The target was a bacterial hemerythrin-like metal-binding domain-containing protein.

Target sequence: MAIEWRTSYEIGVKQIDMQHKALFDKINDLLEACNSNKGKEEVINTINFLGDYVVTHFADEEKLQRESGYPEYAGHKAAHDKFVKDYESLKTRFEQEGISLNFVFTVNKVIVDWLIKHIGNADKAFGDFLKAKG

Starting minibinder sequence: NRLARRLKKVKKKFMKGEKLEDAVIFYSLLQQLLHFLAEERGKKEIVEKEGDKIVKEFEDIVAKNDKKALKKLKKVIKKADKFVAKVL

Co-folded model of the target and the binder:
């Protein structure tokens, strides 16, 4: 398991915290599929499952931000949109090139680095806003 | 510290087996540990000043992927381990 869920990543919103935990699991599944002798089709399936989940998760989080009047919603959504674009580029690259060391490292950089910083900083800031509101 | 123990375990595995996938796992754990040190242990300034440079060096080695990449990865992983030990 390449990354570890920690309770310090919790923002205090049950639905979002459950989705963040599931994101960690799906990312670990992708990294394991890339690092084992699993076939290209299994890696593609894992990429698609993670991508579908990310889109759903972002939509749920964005809805809560709009409904709560979160003042940083626009910047938060922009970060989500950029990640989705980067993820689609990563998926396209895999479909063209298959598994390589450079691809696996790019997965780690695009997904792992982004997720840790986004959940731990940006999503935490949203959780802090909700706590202060009420 | 569970992240620090896992980082050392993966370092040992990489040094023994020299598989690049283990270096990638090390990179992921390092990023997670650096975030923890910066945001939860009050070490943001030293992580941004020194830790992020180590991460950049790691990334540059993999991106270039020349015939010396494995040797360079061993060096940067040792550098990262020393940095973490100093900051913990």
């Amino acid at each position: 398991m390449a990354i570890e869920w920690r309770t310090s990543y919790e923002i205090g919103v049950k639905q979002i915290d459950m989705q963040h935990k599931a994101l960690f699991d799906k990312i670990n599944d992708l990294l394991e599929a890339c690092n084992s002798n699993k076939g290209k089709e299994e890696v593609i399936n894992t990429i698609n499952f993670l991508g579908d989940y990310v889109v759903t998760h972002f939509a749920d989080e964005e809805k809560l931000q709009r409904e709560s009047g979160y003042p940083e919603y626009a910047g938060h959504k922009a970060a989500h949109d950029k990640f989705v674009k980067d993820y689609e580029s990563l998926k396209t690259r895999f479909e063209q090139e298959g598994i390589s060391l450079n691809f696996v490292f790019t997965v780690n950089k695009v997904i792992v680095d982004w997720l840790i910083k986004h959940i731990g900083n940006a999503d935490k800031a949203f959780g802090d806003f909700l706590k202060a509101k009420g | 510290n569970r992240l620090a123990r896992r980082l050392k375990k993966v370092k040992k595995k990489f040094m023994k087996g020299e598989k690049l996938e283990d270096a990638v796992i090390f990179y992921s754990l390092l990023q997670q540990l650096l975030h923890f040190l910066a945001e939860e242990r009050g070490k943001k300034e030293i992580v941004e000043k020194e830790g992020d440079k180590i991460v950049k060096e790691f990334e540059d080695i993999v991106a270039k992927n020349d015939k010396k990449a494995l040797k360079k990865l061993k060096k940067v992983i040792k550098k990262a381990d020393k940095f973490v030990a100093k900051v913990l």

All structures and outcomes were computed rather than measured, with each effect inferred by comparing predicted interfaces.

## Trial 1: Phe36Glu

Phe36Glu, in the binder's second helix, left predicted affinity essentially unchanged. Phe36 had rested against target Arg6, with which a glutamate could in principle pair. The variant could not be placed reliably on the target, however, so no such pairing was established, and the starting design remained the reference.

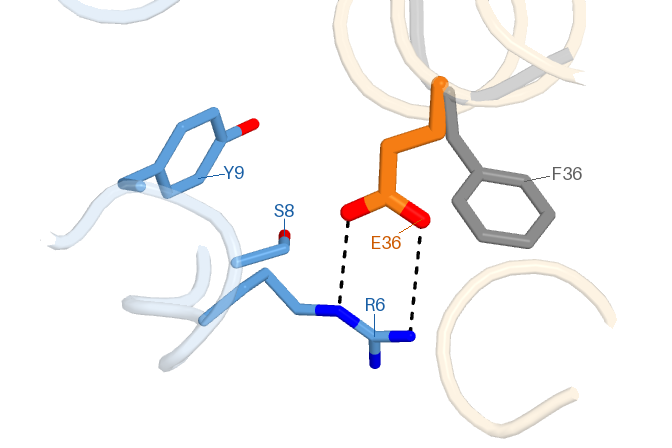
Phe36Glu near target Arg6, Ser8 and Tyr9, with the old side chain in gray, the new one in orange and target residues in blue. The close-ups each come from a single predicted structure, whose polar contacts are dashed; the text follows the consensus of the predictions, so the two can differ.

## Trial 2: Val24Ser and Ser28Phe

Val24Ser and Ser28Phe, both in helix 2, together gave a predicted loss. Val24 had packed against target Val104 and Asn108, while Ser28 had hydrogen-bonded to Asn108. Phenylalanine cannot reproduce that bond and needs far more room, but the variant's position was uncertain and neither mutation could be blamed individually.

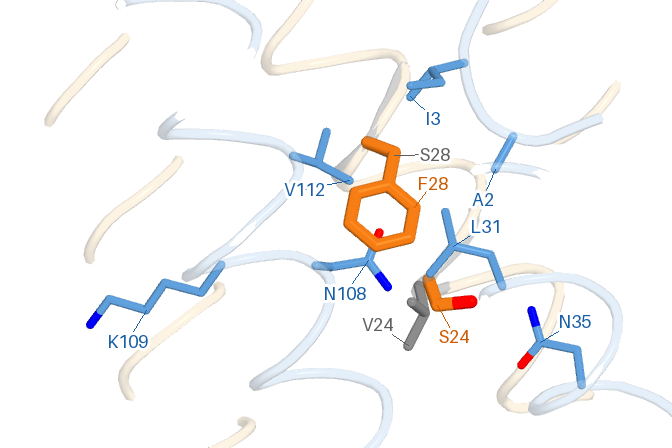
Ser28Phe and Val24Ser, laid onto the reference pose, near target Leu31, Asn108 and Val112.

## Trial 3: Gln32Glu

Gln32Glu was disfavored by the calculation. In the reference, this helix 2 glutamine hydrogen-bonded to target Tyr9 and the backbone of Glu4, and lay against Glu4 and Ile116. No dependable binding mode emerged for the variant. Glutamate keeps the shape but loses the amide's hydrogen-bond donor, and its charge may have been unwelcome beside target Glu4.

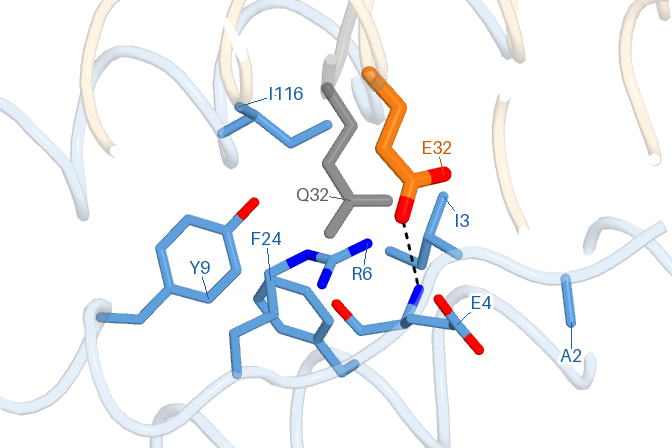
Gln32Glu among target Glu4, Tyr9 and Ile116.

## Trial 4: Glu21Leu and Ile25Thr

Predicted affinity was lower with Glu21Leu and Ile25Thr. On helix 2, Glu21 had leaned on target Asn35, which Ile25 only grazed. The model did not settle on an arrangement for the variant, and these modest contacts did not explain the loss.

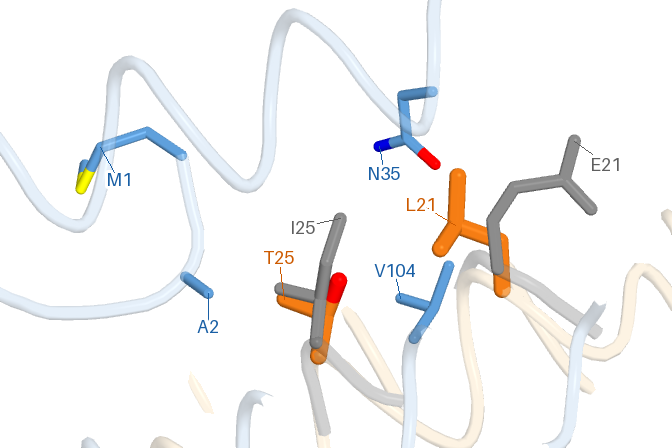
Glu21Leu and Ile25Thr near target Ala2 and Asn35.

## Trial 5: Glu21His and Gln31Arg

Glu21His with Gln31Arg made no appreciable difference to predicted affinity, and the reference was retained. His21 touched target Asn35 as the glutamate had. Further along helix 2, Arg31 replaced a hydrogen bond to target Asp113 with a salt bridge, but also approached the positively charged target Lys117. Attraction and repulsion may have offset one another.

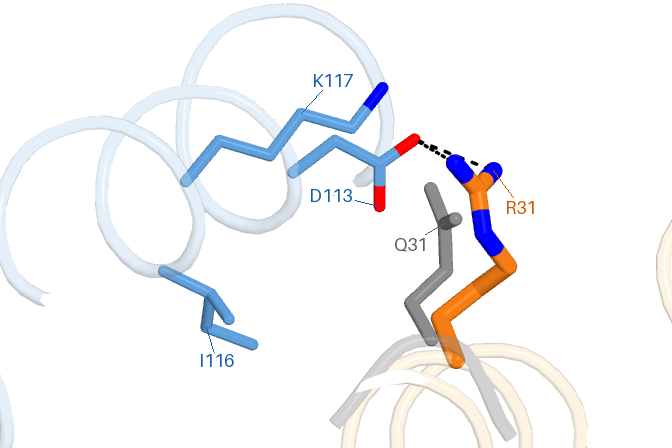
Gln31Arg beside target Asp113, Ile116 and Lys117.

## Trial 6: Leu20Asn

Leu20Asn produced a predicted loss. The helix 2 leucine had made a hydrophobic contact with target Leu101, whereas the variant lacked a trustworthy pose. A shorter, polar side chain would probably cover that nonpolar surface poorly.

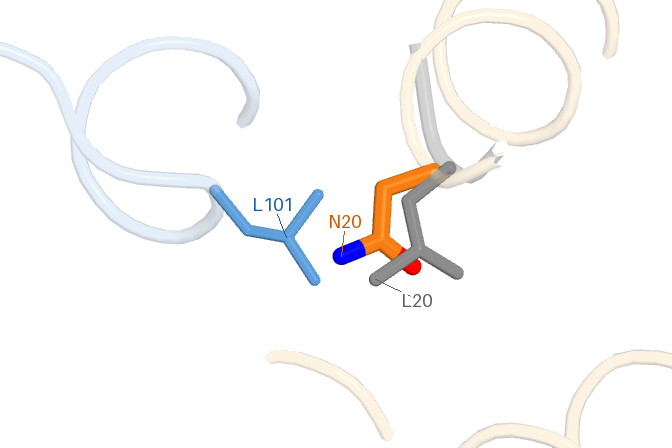
Leu20Asn next to target Leu101.

## Trial 7: Ser28Leu

The calculation disfavored Ser28Leu. The mutation removed the hydroxyl that had bonded to target Asn108, and the binder's placement became unclear. Because this substitution was made alone, it suggested that position 28 depended on small size, hydrogen bonding or both.

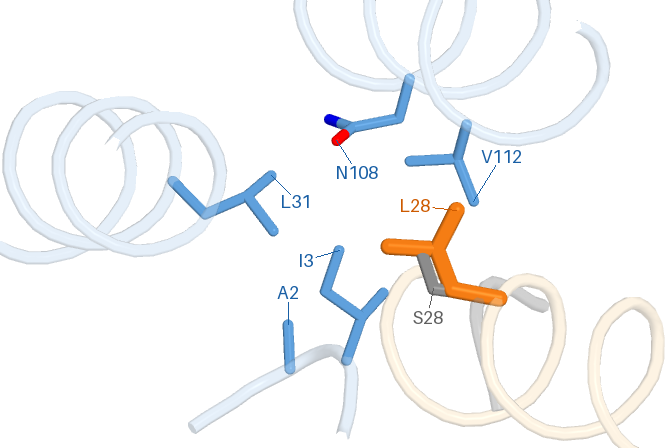
Ser28Leu near target Leu31, Asn108 and Val112.

## Trial 8: Ser28Trp and Val62Met

Combining Ser28Trp with Val62Met lowered predicted affinity. Tryptophan put a bulky ring in place of the serine bonded to target Asn108, while methionine replaced a helix 3 valine that sat against target Phe105. The resulting complex was poorly defined. Crowding at position 28 would fit the earlier trials, although Val62Met may also have contributed.

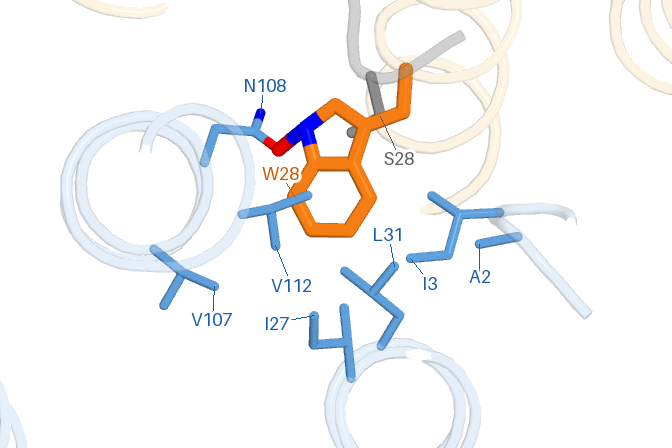
Ser28Trp near target Ile27, Leu31, Asn108 and Val112.

## Trial 9: Leu20Met and Gln32Met

Leu20Met and Gln32Met jointly led to a predicted loss, and no reliable geometry was obtained. Methionine preserved the hydrophobic character with which Leu20 had met target Leu101. At position 32, it could not supply the hydrogen bonds to target Tyr9 and the Glu4 backbone, making this the likelier, though unproven, cause.

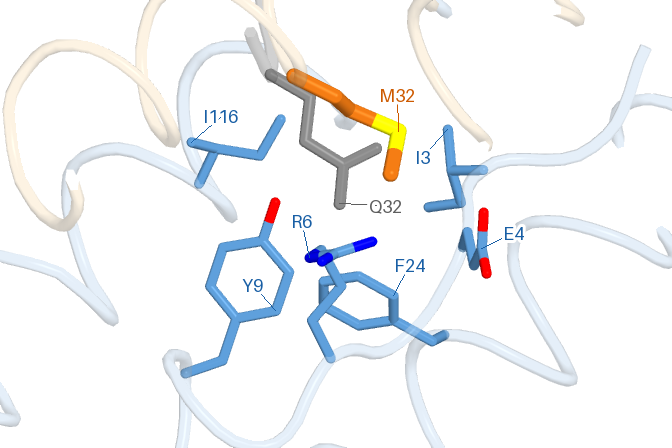
Gln32Met among target Ile3, Glu4, Tyr9 and Ile116.

## Trial 10: Gln32Lys

With Gln32Lys, predicted affinity was again lower. Lysine might have complemented target Glu4, but it cannot both donate and accept hydrogen bonds as the glutamine amide does, and the variant was not convincingly docked. Acidic, nonpolar and basic replacements had now all accompanied losses, pointing to a need for the amide itself.

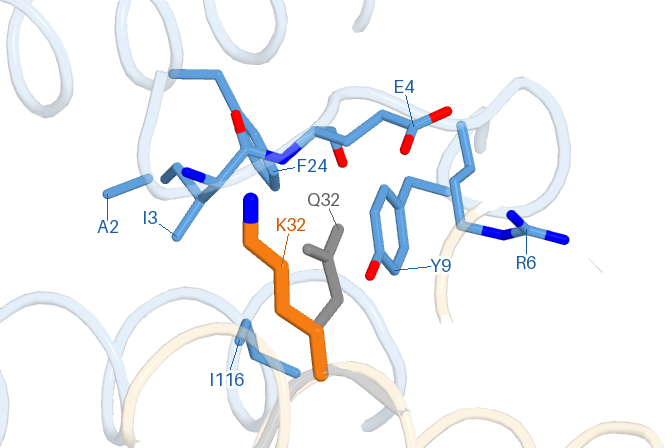
Gln32Lys, laid onto the reference pose, near target Glu4, Tyr9 and Ile116.

## Trial 11: Ser28Ile

Ser28Ile was disfavored by the calculation. Like leucine, isoleucine added nonpolar bulk while giving up the hydrogen bond to target Asn108, and the binding mode was left unresolved. Its different branching evidently offered no remedy.

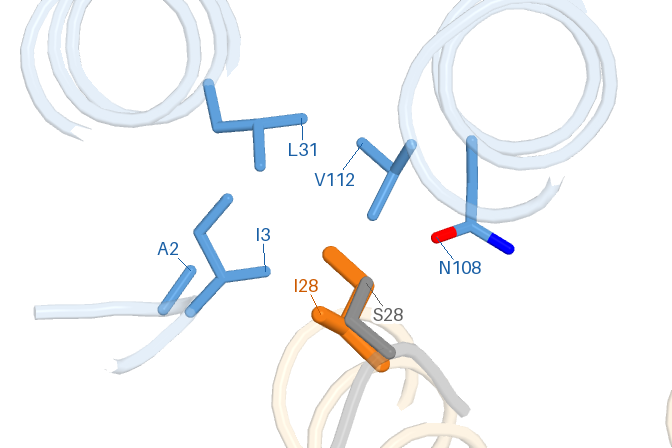
Ser28Ile near target Ala2, Leu31, Asn108 and Val112.

## Trial 12: His35Thr

A predicted loss followed His35Thr. From helix 2, the histidine had lain against target Ile116 and Gly120 and hydrogen-bonded to Asn121. Threonine is also polar but was probably too short to reach these partners, although the variant's uncertain orientation prevented a direct comparison.

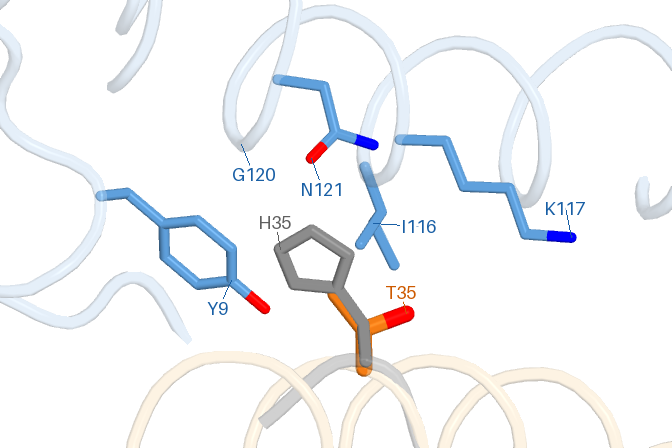
His35Thr facing target Ile116, Gly120 and Asn121.

## Trial 13: Val24Ser and Gln31Ile

Val24Ser with Gln31Ile gave a predicted gain, and the variant became the reference. Ser24 touched target Phe105 in place of the valine's partners, Val104 and Asn108. Ile31 still packed against target Asp113 but no longer hydrogen-bonded to it, and Leu3 in binder helix 1 gained contact with target Glu4.

The contacts offered no clear explanation, and neither mutation could be credited alone. The tolerance of Ser24 here did suggest that Ser28Phe had been the difficulty in trial 2.

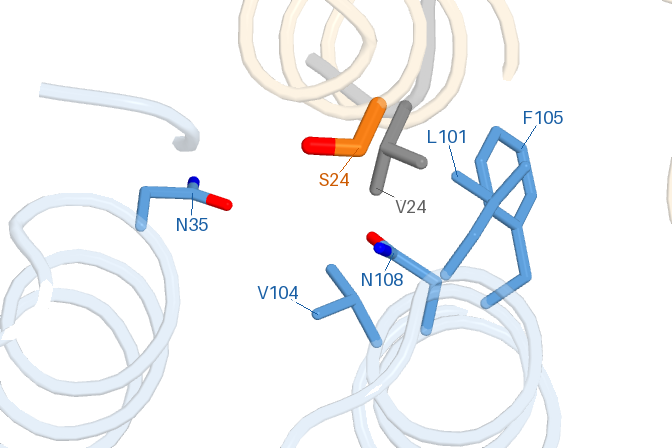
Val24Ser near target Val104, Phe105 and Asn108.

## Trial 14: Glu21Lys

Predicted affinity was higher with Glu21Lys, which was carried forward. Lysine rested on target Asn35 just as glutamate had. Nearby, binder Leu20 gained contact with target Val104, and Ser24 lost contact with target Phe105. No new salt bridge appeared, so the benefit may have come from a small repositioning of helix 2 or from longer-range electrostatics.

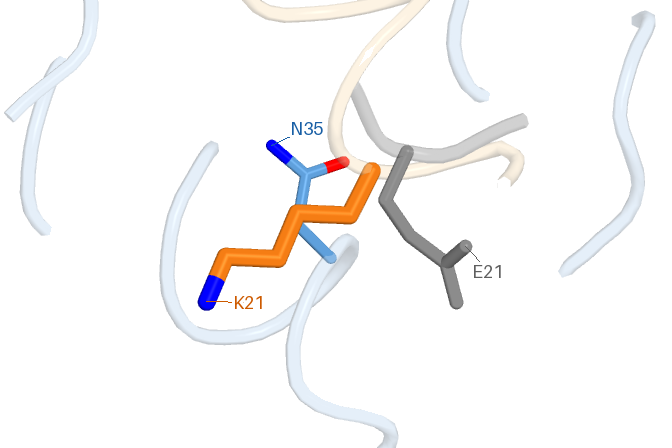
Glu21Lys beside target Asn35.

## Trial 15: Leu20Phe and Phe36Glu

The calculation favored Leu20Phe together with Phe36Glu, and both entered the reference. Phe20 kept the leucine's contacts with target Leu101 and Val104 and extended to Asn35 and Ser100, consistent with a broad ring covering more of this patch. Glu36 stayed against target Arg6, now forming a salt bridge with it, and hydrogen-bonded to target Tyr9.

Elsewhere, binder His35 gained packing and a hydrogen bond with target Asp113, while binder Glu40 lost its salt bridge to target Arg6 and its bond to Ser8. Glu36 thus partly took over an existing role. Phe36Glu alone had been neutral, but in a different background, so the credit could not be divided.

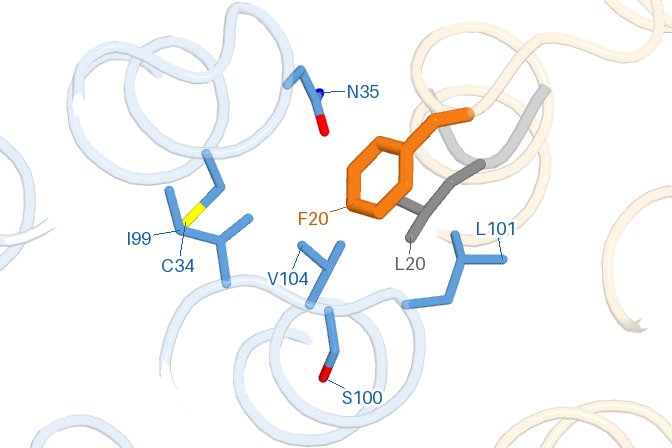
Leu20Phe near target Asn35, Ser100, Leu101 and Val104.

## Trial 16: Gln32Glu

Gln32Glu, tested on the current reference, caused a large predicted loss. The glutamine had been nestled among target Ile3, Glu4 and Ile116, still bonded to Tyr9 and the Glu4 backbone. With glutamate, the model again found no credible arrangement, suggesting that the accumulated mutations had not relieved the dependence on this amide.

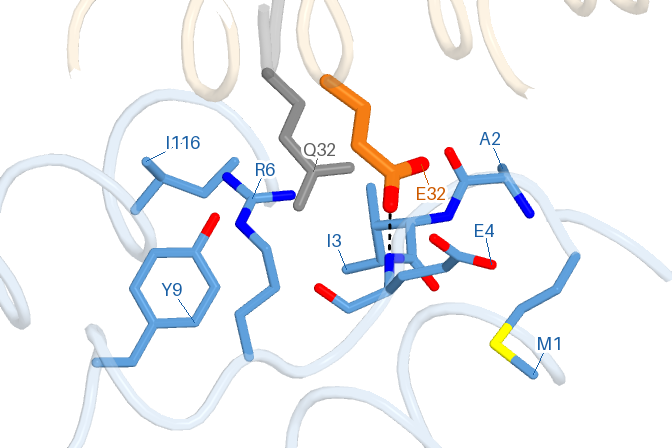
Gln32Glu among target Ile3, Glu4, Tyr9 and Ile116.

## Trial 17: Ser24Gln and Val62His

Ser24Gln and Val62His were strongly disfavored by the calculation. Ser24, which in this reference hydrogen-bonded to target Asn35, gave way to a glutamine that bonded to the target Leu101 backbone and touched Leu101, Val104 and Phe105. Val62 had packed against target Leu101, Asn102 and Phe105, but histidine only brushed Asn102.

Binder Ala63 gained contact with target Leu101, while Phe20 came away from target Asn35, Ser100 and Val104. The new contacts apparently did not compensate for the disrupted hydrophobic packing, though either mutation could have been responsible.

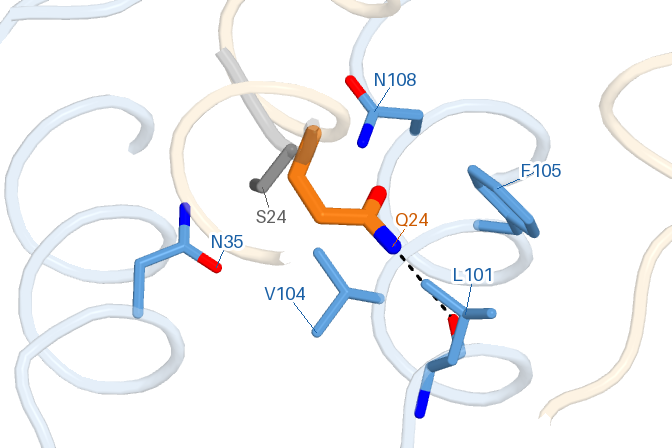
Ser24Gln near target Asn35, Leu101, Val104 and Phe105.

## Trial 18: Ile25Glu and Leu70Ala

Predicted affinity was much lower with Ile25Glu and Leu70Ala. Ile25 had only skimmed target Ala2 and Asn35, and glutamate settled against Ala2. In helix 4, shortening Leu70 to alanine removed its contact with target Leu101. Binder Phe20 again lost target Asn35, Ser100 and Val104. Leu70 may therefore have supported the packing around Leu101, but an effect of the new charge at position 25 could not be excluded.

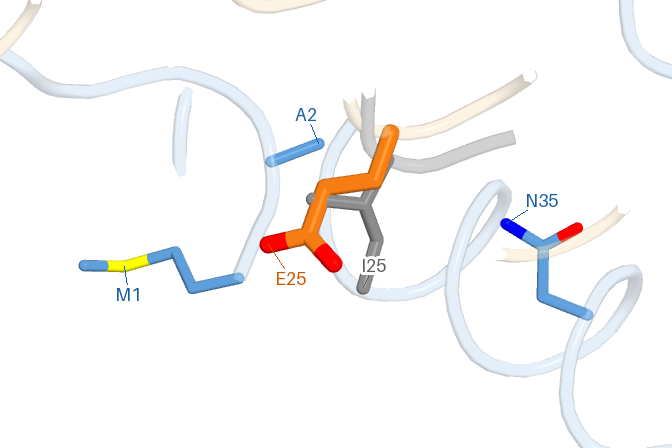
Ile25Glu near target Met1, Ala2 and Asn35.

## Trial 19: Val55Lys

Val55Lys yielded a predicted gain and was kept. The helix 3 valine had made no persistent contact with the target, whereas the longer, positively charged lysine formed a salt bridge with target Asp113. Binder Ile31 also gained contact with target Asn108. The salt bridge plausibly outweighed the accompanying losses: binder Leu3 left target Arg6, His35 no longer packed on target Asp113, and Glu36 gave up its bond to target Tyr9.

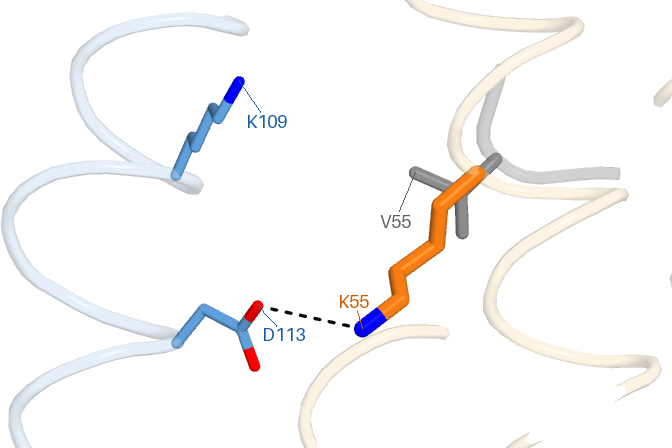
Val55Lys near target Lys109 and Asp113.

## The final design

The design from trial 19 was the best overall, carrying Leu20Phe, Glu21Lys, Val24Ser, Gln31Ile, Phe36Glu and Val55Lys. Its predicted affinity was far higher than that of the starting design, and its interface was modelled with confidence.

Final sequence: NRLARRLKKVKKKFMKGEKFKDASIFYSLLIQLLHELAEERGKKEIVEKEGDKIKKEFEDIVAKNDKKALKKLKKVIKKADKFVAKVL

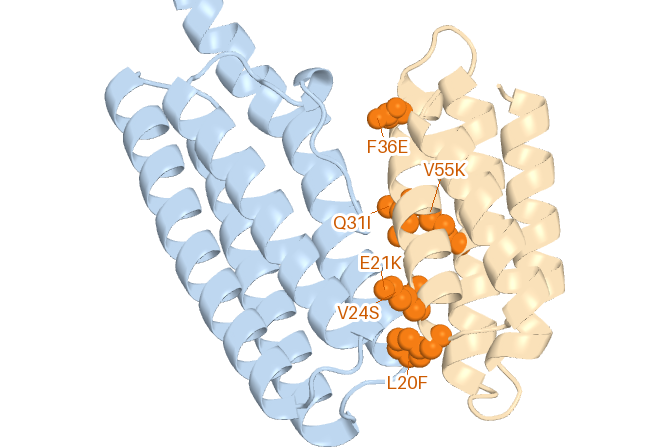
The final complex, with the target in pale blue, the binder in pale orange and side chains that differ from the start as orange spheres.

## What the predictions favored

The predictions favored hydrophobic coverage of target Leu101, Val104 and Phe105, supplied by binder Phe20, Tyr27, Phe58, Val62 and Leu70. A polar residue at position 20 was disfavored, and both large losses involving Val62 or Leu70 coincided with reduced Phe20 packing.

Along helix 2, the calculation preferred specific polar side chains: glutamine at position 32 for target Tyr9 and the Glu4 backbone, a small serine at 28 for target Asn108, and histidine at 35, which finally bonded to target Asp113 and lay against Ile116 and Lys117. Ser24 and Lys21 met target Asn35, and Ile31 packed against target Asn108 and Asp113.

Complementary charges completed the modelled interface. Binder Lys55 paired with target Asp113, Glu36 with target Arg6, and Glu59 with target Lys109, while binder Arg2 and Arg6 paired with target Glu4. Of these, only Lys55 was shown to give a predicted gain on its own.

The predictions argued against replacing Gln32, adding nonpolar bulk at position 28, shortening His35 or thinning the packing around target Leu101. They also suggested approaching target Asp113 with a positive charge from position 55 rather than 31, where it came close to target Lys117.